# Nanobody Design Review: GGDEF Domain Protein from *Candidatus* Symbiobacter mobilis

Target, GGDEF domain protein: MYGALMLLDLDHFKPLNDQYGHAVGDLLLIEVADRLRASVREVDTVARLGGDEFVVTLASLHEDAATSVGQARTIADKILDALSRPYMLTPDMRAPQCIQHHCSASIGVAVFSVAPTACV

Starting nanobody: QVQLVESGGGLVQAGGSLRLSCAASGITSLILFMAWYRQDPGKQRALVARIIIGDSIKYDDSVKGRFTISRDNAKNTVHLQMNSLKPEDTAVYYCNAFVRENLRQYWGQGTQVTVSS

Backbone model:
């Protein structure tokens, strides 16, 4: 049985913080986390390592390594597509200017063997 | 118990080199990645370099071309070769490992790197 580790770094996150401040950066990070969770199953894990980095772990892909690599790639492509859609960030409701931001991510993927677990 | 022990820090003149090492002991599960972070006084830890299983590597832009991360599979050890050191590289450097079993990060105690002008 195989699982996968995905490590994600957001492109252009530092320039967003530099231009609009950390409050806007935090809004982006929240939306990214939401899109990541929507792109994976409930049994999968999304966590932030810090800064603009996220980890996604995929539980129990397949017993065949090659099939598991294909499944991980499909999910990685789904994630990249979801993160590429525009972000509409509104930091101040009193006098809002909606900030439209476009973001891509760099994803590193590693497939690893998972020892069988007897779950009831 | 997983423990990370750093070594190789110290004082060096600008333009010099240091090699940091981190040995992981107590490994009972797969290490998914190992990394080096740095911490400046009053700031949060920042990634310097990471190597994941399958040997993909990420560097912070400020160290690309000067630092090289490598892994010694036989000893569960990660190294950071630090060349062309600058005074702004002065920081405490921490070894970090991410372990599959509980999706937990483990941290070393840190090693001081000081680069004098």
């Amino acid at each position: 049985m195989y699982g996968a580790l995905m490590l994600l770094d957001l492109d252009h996150f530092k320039p967003l913080n530099d231009q609009y401040g950390h409050a806007v950066g935090d809004l982006l990070l929240i939306e990214v986390a939401d899109r990541l969770r929507a792109s994976v199953r409930e049994v999968d894990t999304v966590a932030r390592l810090g800064g603009d980095e996220f980890v996604v772990t995929l539980a129990s892909l397949h017993e065949d390594a090659a099939t598991s690599v294909g499944q991980a790639r499909t999910i990685a492509d789904k994630i990249l597509d979801a993160l590429s859609r525009p972000y509409m960030l509104t930091p101040d409701m009193r006098a809002p200017q909606c900030i439209q931001h476009h973001c891509s991510a760099s994803i590193g993927v590693a497939v690893f063997s998972v020892a069988p677990t007897a779950c009831v | 118990q997983v423990q990370l022990v750093e070594s190789g820090g110290g004082l060096v003149q600008a333009g010099g080199s240091l090699r940091l090492s981190c040995a992981a002991s107590g490994i009972t599960s797969l290490i998914l990645f190992m990394a080096w972070y740095r911490q400046d006084p009053g700031k949060q830890r920042a990634l310097v370099a990471r190597i994941i299983i399958g040997d993909s590597i990420k560097y912070d832009d400020s160290v690309k071309g000067r630092f090289t991360i490598s892994r010694d599979n036989a000893k569960n050890t990660v190294h950071l070769q630090m060349n062309s050191l600058k005074p702004e590289d002065t920081a405490v450097y921490y070894c970090n490992a991410f372990v599959r079993e509980n999706l937990r990060q483990y941290w070393g105690q840190g090693t001081q790197v000081t680069v004098s002008s």

Every structure and every verdict on binding here was computed, by scoring a predicted interface, and none was measured; residues are numbered sequentially along each chain as shown.

## Isoleucine in place of Leu30

Leu30, in the binder's CDR1, rested against the target's Phe112, a strand residue. The binder with isoleucine in place of Leu30 was predicted to match the running best, so Leu30 stayed. Ile30 kept the Phe112 contact, while the binder's Ile52 gained Ala110 and its Arg100 gained Val114. The likely reason for so little change is that both side chains are greasy and similar in size.

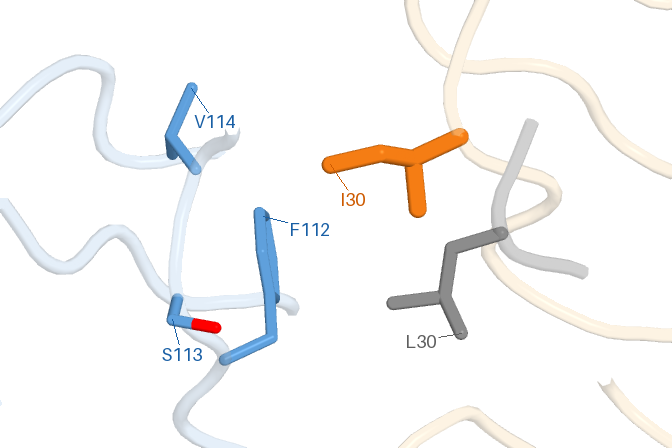
Isoleucine (orange) in place of Leu30 (gray) in the binder, with the target's Phe112, Ser113 and Val114 in blue. Dashes in these pictures mark polar contacts in a single prediction; some don't hold up in repeat predictions, and the text doesn't count them.

## Histidine in place of Arg100

Arg100, in CDR3, lay against the target's Phe112, and its side chain hydrogen-bonded to the backbone of the target's Ser113. If we introduce histidine in place of Arg100, what we will see is tighter binding, according to the prediction. This mutation was carried forward. His100 lost the hydrogen bond but touched both Phe112 and Val114, and the binder's Ile52 gained Leu5. An aromatic ring probably suits this greasy patch better than a charged chain.

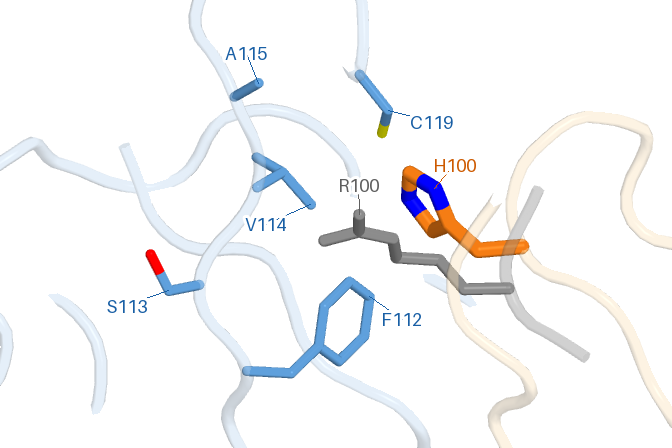
Histidine in place of the binder's Arg100, near the target's Phe112, Ser113, Val114, Ala115 and Cys119.

## Leucine in place of Ile53

Ile53, in CDR2, made only light contact with the target's Ala110 and Phe112. It would seem that leucine in place of Ile53 leaves predicted affinity for the target lower, and Ile53 was kept. Leu53 made the same light contacts. Nearby, the binder's Ile52 gained Gly108 and lost Leu5. These small shifts do not clearly explain the drop.

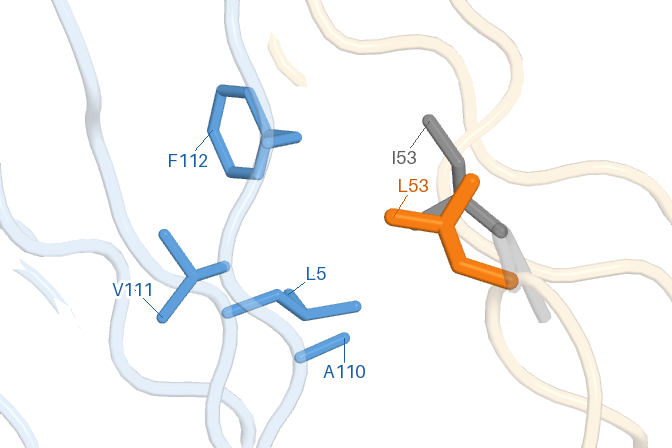
Leucine in place of the binder's Ile53, with the target's Leu5, Ala110, Val111 and Phe112.

## Arginine in place of Gln105

Gln105, in CDR3, sat against Leu49 on a target strand. For the binder in complex with the target, arginine in place of Gln105 was predicted to be a strongly affinity-reducing change, and Gln105 remained. The model of this mutant was too uncertain for its contacts to be read. A plausible cause is the positive charge brought up to a greasy leucine.

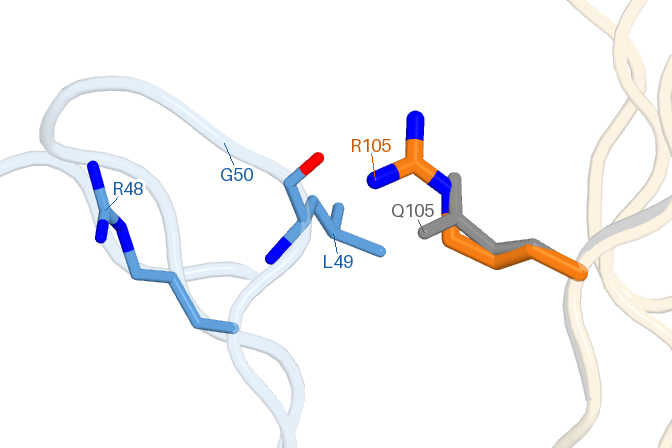
Arginine in place of the binder's Gln105, laid onto the earlier design's pose, with the target's Arg48, Leu49 and Gly50.

## Lysine in place of Gln105

The same glutamine, still resting on the target's Leu49, was next exchanged for the other long, positively charged side chain. Under the lysine mutation, interaction with the target was predicted to be heavily disfavoured, so Gln105 stayed again. Once more the complex could not be placed reliably. The result fits the idea that a positive charge is unwelcome here.

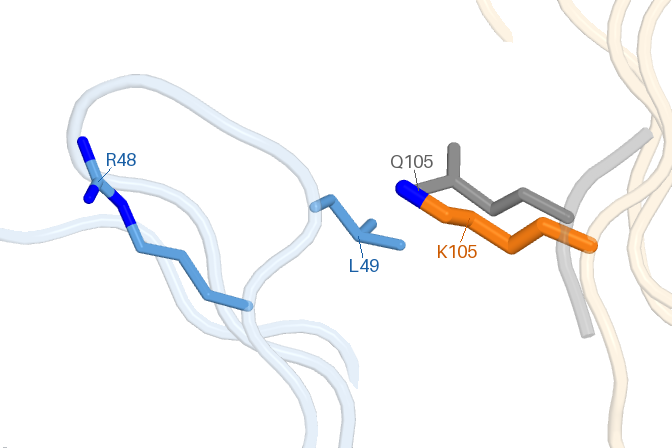
Lysine in place of the binder's Gln105, with the target's Arg48 and Leu49.

## Phenylalanine in place of Leu30, glutamine in place of Leu32, serine in place of Arg50, lysine in place of Leu103

In the running best, Leu30 touched the target's Phe112, and Leu32, also in CDR1, touched Leu5 and Phe112. Arg50 in CDR2 formed a salt bridge with the target's Glu53, and Leu103 in CDR3 covered Thr45 and Thr57. Together, the four mutations appeared severely detrimental to predicted binding, and none was kept. No dependable arrangement emerged. Serine cannot replace arginine's charge opposite Glu53, which may have contributed, but the blame cannot be divided among the four.

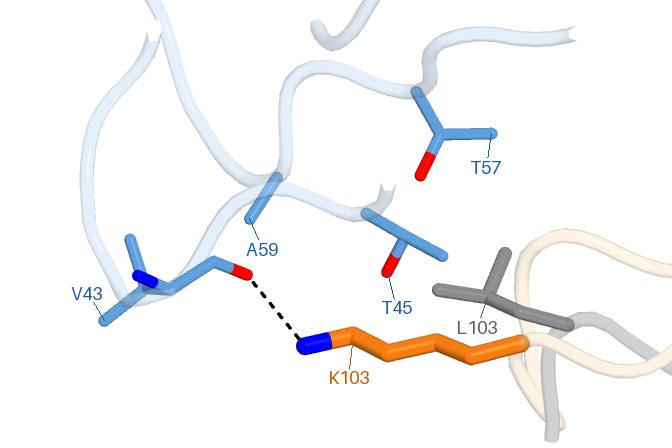
Lysine in place of the binder's Leu103, one of the four mutations, with the target's Val43, Thr45, Thr57 and Ala59.

## Threonine in place of Ser29, proline in place of Phe33, alanine in place of Ile53, leucine in place of Gln105

Ser29 in CDR1 had no lasting contact with the target. Phe33, also in CDR1, filled space against the target's Leu7 and Leu49; Ile53 grazed Ala110 and Phe112; Gln105 rested on Leu49. The binder with all four mutations was predicted to underperform the running best by a wide margin, and all were dropped. Its contacts could not be assigned with confidence. Proline and alanine both offer less greasy surface than the residues they replaced, a possible factor, though the group hides each mutation's share.

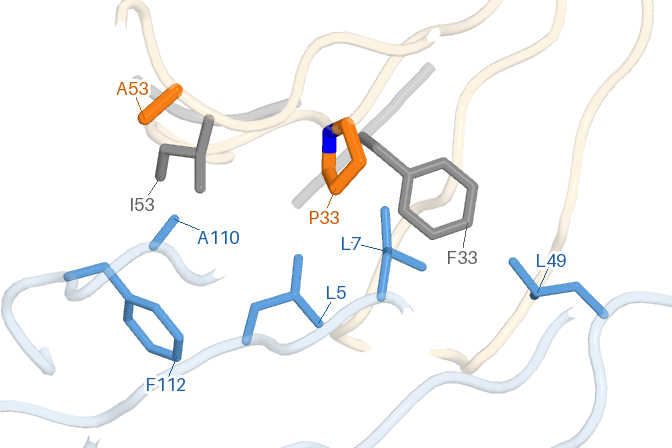
Proline in place of Phe33 and alanine in place of Ile53 in the binder, with the target's Leu5, Leu7, Leu49, Ala110 and Phe112.

## Aspartate in place of Ser29, tyrosine in place of Leu30, phenylalanine in place of Leu32, leucine in place of Arg50

Ser29 again had no steady partner. Leu30 lay on the target's Phe112, Leu32 on Leu5 and Phe112, and Arg50 held its salt bridge with Glu53. If we introduce these four mutations together, what we will see is much looser binding, by the model's estimate; the running best was unchanged. The predicted complex was not settled enough to interpret. Leucine has no charge to pair with Glu53, which may be part of the loss, but the two larger aromatic residues and the new aspartate are equally untested alone.

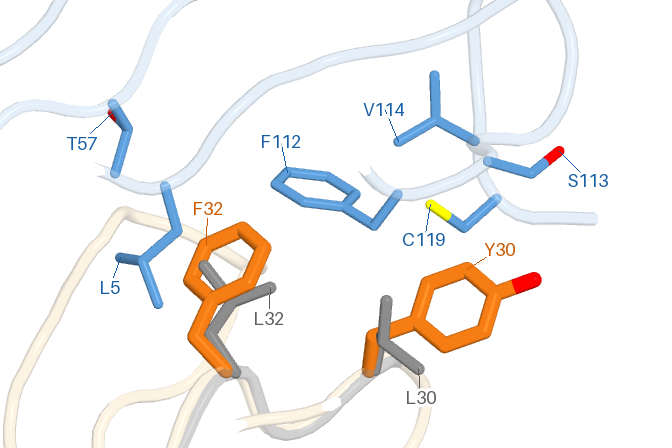
Phenylalanine in place of Leu32 and tyrosine in place of Leu30 in the binder, laid onto the earlier design's pose, with the target's Leu5, Thr57, Phe112, Ser113, Val114 and Cys119.

## Asparagine in place of Ser29, proline in place of Phe33, leucine in place of Ile52, tyrosine in place of Leu103

Of the residues replaced, Ser29 touched nothing consistently, Phe33 met the target's Leu7 and Leu49, Ile52 in CDR2 met Leu5 and Leu7, and Leu103 met Thr45 and Thr57. It would seem that this combination leaves predicted affinity for the target far lower, and it was set aside. The model gave no trustworthy view of the new contacts. Losing the phenylalanine ring may have hurt, but this group cannot show which mutation mattered.

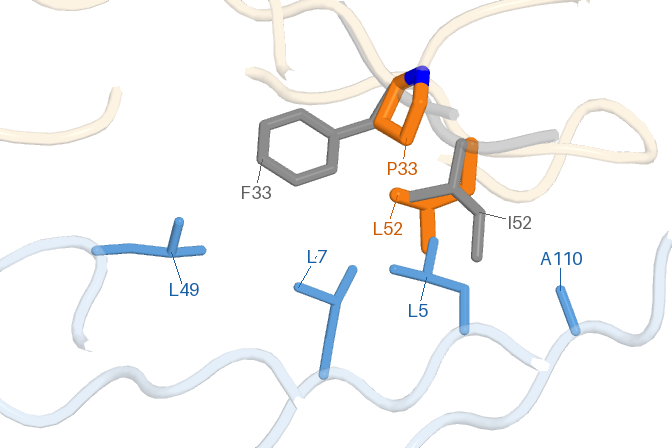
Leucine in place of Ile52 and proline in place of Phe33 in the binder, laid onto the earlier design's pose, with the target's Leu5, Leu7, Leu49 and Ala110.

## Valine in place of Leu103

Leu103 covered the target's Thr45 and Thr57. For the binder in complex with the target, valine in place of Leu103 was predicted to be an affinity-neutral change, so the leucine stayed. The shorter Val103 reached only Thr45. The binder's Phe98 exchanged Leu5 for Leu49, and its His100 lost Val114. One greasy side chain replaced another, perhaps why the small losses cost little.

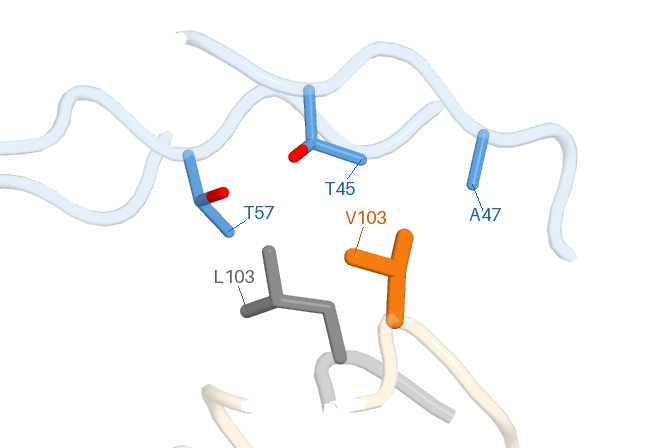
Valine in place of the binder's Leu103, with the target's Thr45, Ala47 and Thr57.

## Leucine in place of Ile52

Ile52 lay against the target's Leu5 and Leu7. Under the leucine mutation, interaction with the target was predicted to be favoured, and Leu52 was carried forward. It kept Leu7, gave up Leu5 and added Gly108 and Ala110, while the binder's Phe33 picked up Leu5. The broader greasy contact is a reasonable explanation.

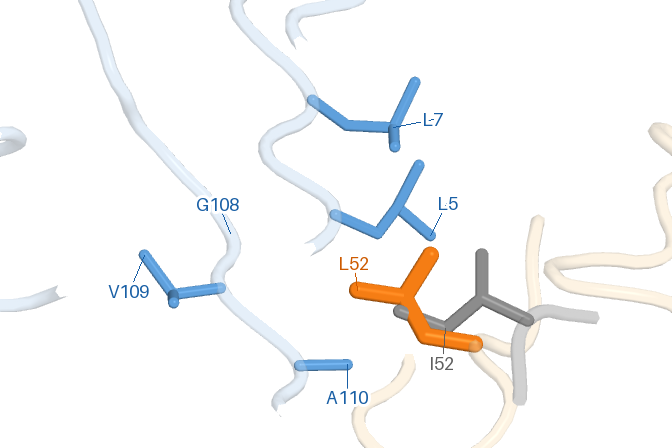
Leucine in place of the binder's Ile52, with the target's Leu5, Leu7, Gly108, Val109 and Ala110.

## Tyrosine in place of His100

His100, from the earlier mutation, now touched only the target's Phe112. Tyrosine in place of His100 appeared inconsequential for predicted binding, and the histidine was retained. Tyr100 touched Phe112 and also Val114. Both side chains are aromatic, which may be why they fared alike.

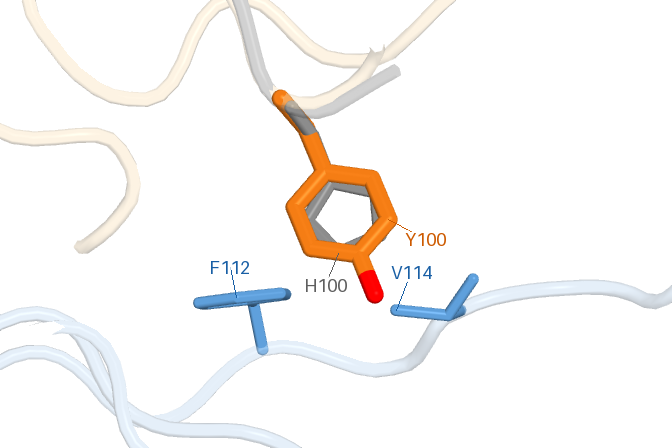
Tyrosine in place of the binder's His100, with the target's Phe112 and Val114.

## Threonine in place of Leu30, threonine in place of Leu32, alanine in place of Leu52, leucine in place of Phe98

Leu30 touched the target's Phe112; Leu32 touched Leu5 and Phe112; Leu52 touched Leu7, Gly108 and Ala110; and Phe98, in CDR3, touched Leu5 and Val55. The binder with these four mutations was predicted to fall far short of the running best, and none was kept. Its pose was too doubtful to analyse. All four replacements are smaller or more polar, so lost greasy contact is a likely theme, though not one traceable to a single position.

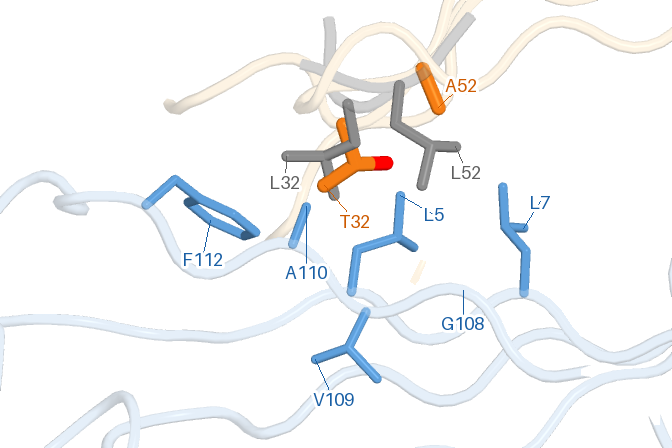
Alanine in place of Leu52 and threonine in place of Leu32 in the binder, with the target's Leu5, Leu7, Gly108, Val109, Ala110 and Phe112.

## Isoleucine in place of Leu30, aspartate in place of Gly54, tyrosine in place of His100, glutamine in place of Leu103

Leu30 and His100 both touched the target's Phe112, Gly54 in CDR2 only grazed Ala110, and Leu103 lay on Thr45. If we introduce these four mutations together, what we will see is tighter binding, as predicted, and all four were carried forward. Ile30 reached Phe112 and Val114, Asp54 settled on Ala110, and Tyr100 spanned Thr57 and Phe112. Gln103 hydrogen-bonded to Thr45 and Thr57. Elsewhere, Leu52 lost Gly108, Lys58 lost its packing on Asp9, and Phe98 lost Leu5. A polar glutamine suits two threonines, but the gain belongs to the group.

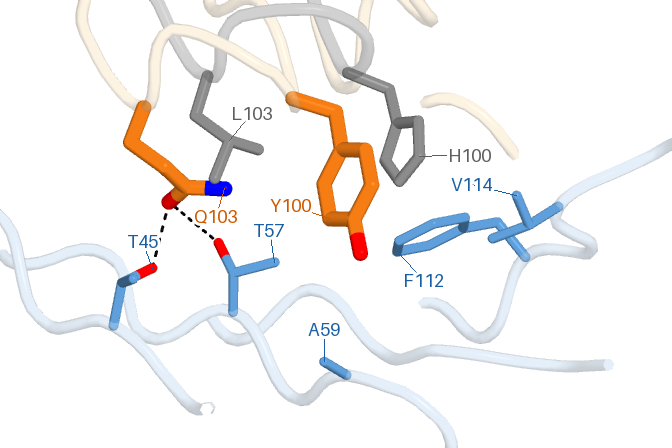
Glutamine in place of Leu103 and tyrosine in place of His100 in the binder, with the target's Thr45, Thr57, Ala59, Phe112 and Val114.

## Isoleucine in place of Tyr100

Tyr100 touched the target's Thr57 and Phe112. It would seem that isoleucine in place of Tyr100 leaves predicted affinity for the target lower, so the tyrosine stayed. Ile100 kept Phe112 but lost Thr57, and the binder's Ile30 lost Phe112. The missing aromatic ring is the likely cause.

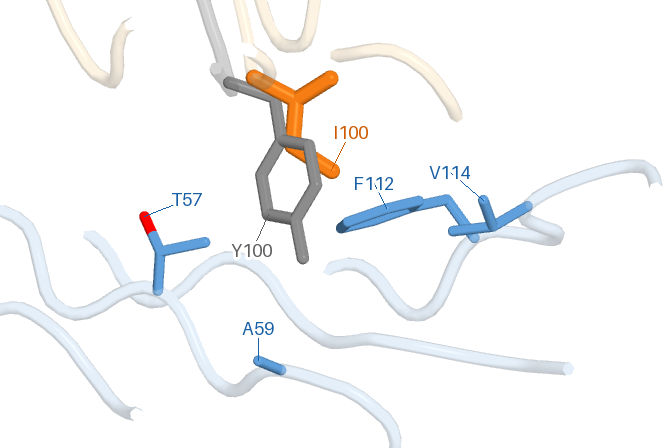
Isoleucine in place of the binder's Tyr100, with the target's Thr57, Ala59, Phe112 and Val114.

## Lysine in place of Leu32

Leu32 sat against the target's Leu5 and Phe112. For the binder in complex with the target, lysine in place of Leu32 was predicted to be a severely affinity-reducing change, and Leu32 was kept. The new contacts could not be resolved. Here a single mutation was responsible, and a charge placed among greasy residues is the probable reason.

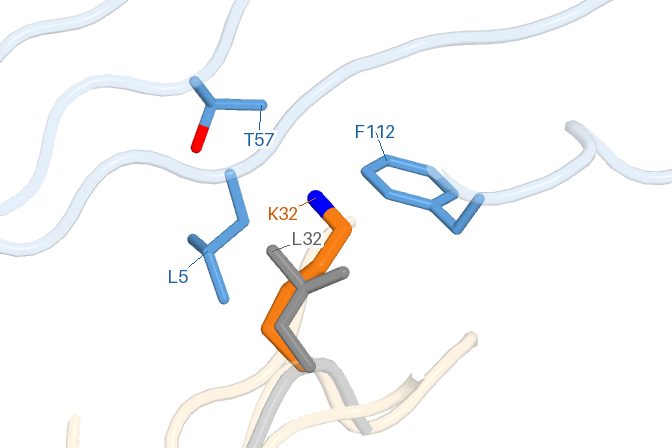
Lysine in place of the binder's Leu32, with the target's Leu5, Thr57 and Phe112.

## Lysine in place of Gln105, on the updated binder

Gln105 now both rested on the target's Leu49 and hydrogen-bonded, through its side chain, to that residue's backbone. Under the lysine mutation, interaction with the target was predicted to be disfavoured, and Gln105 stayed. Lys105 kept both contacts, but the binder's Gln103 lost its hydrogen bond to Thr45. That loss may contribute, as may the added charge.

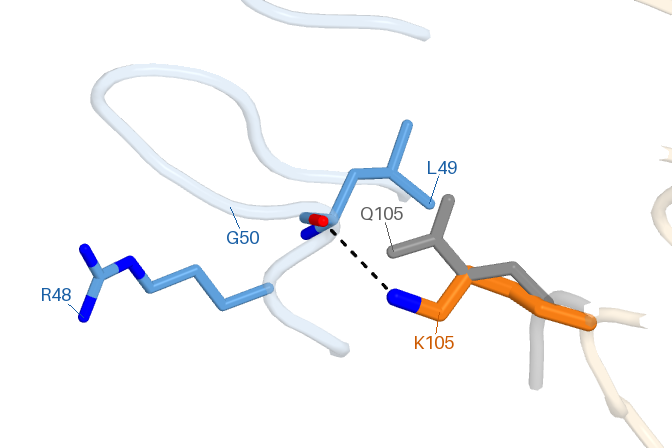
Lysine in place of the binder's Gln105, with the target's Arg48, Leu49 and Gly50.

## The resulting design

The overall best was the binder carrying Ile30, Leu52, Asp54, Tyr100 and Gln103. It was predicted to bind far better than the starting nanobody, with moderate confidence in the modelled interface.

Final nanobody: QVQLVESGGGLVQAGGSLRLSCAASGITSIILFMAWYRQDPGKQRALVARILIDDSIKYDDSVKGRFTISRDNAKNTVHLQMNSLKPEDTAVYYCNAFVYENQRQYWGQGTQVTVSS

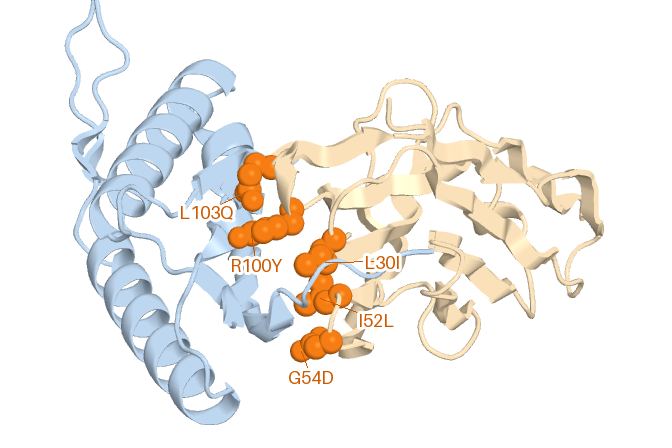
The whole final complex, with the target in pale blue, the binder in pale orange and the side chains that differ from the start as orange spheres.

## What this target wants from a binder

The predictions favor a greasy centre with polar contacts around it. Position 32 should stay leucine, facing the target's Leu5 and Phe112: lysine alone was severely costly there. Position 30 accepts leucine or isoleucine. Position 52 favors leucine over isoleucine, and position 53 isoleucine over leucine. Phe33 and Phe98 also cover greasy target residues and are best kept, although their replacements were tried only in groups.

Position 100 wants an aromatic side chain against Phe112. Histidine improved on arginine, tyrosine matched histidine, and isoleucine fell behind tyrosine.

Around this centre, Arg50 pairs with the target's Glu53 and Lys58 with its Asp9. Keeping both charges is sensible, but Arg50 was replaced only within failing groups and Lys58 was never tested. At position 103, leucine and valine scored alike; glutamine can bond to Thr45 and Thr57, but it arrived alongside other mutations, as did Asp54, so neither has proven value alone. Position 105 favors glutamine: lysine was worse in both settings, and arginine was much worse in the one where it was tried.

What to avoid, then, is a positive charge at position 32 or 105, the loss of the aromatic ring at 100, and sweeping changes to several greasy contact residues at once.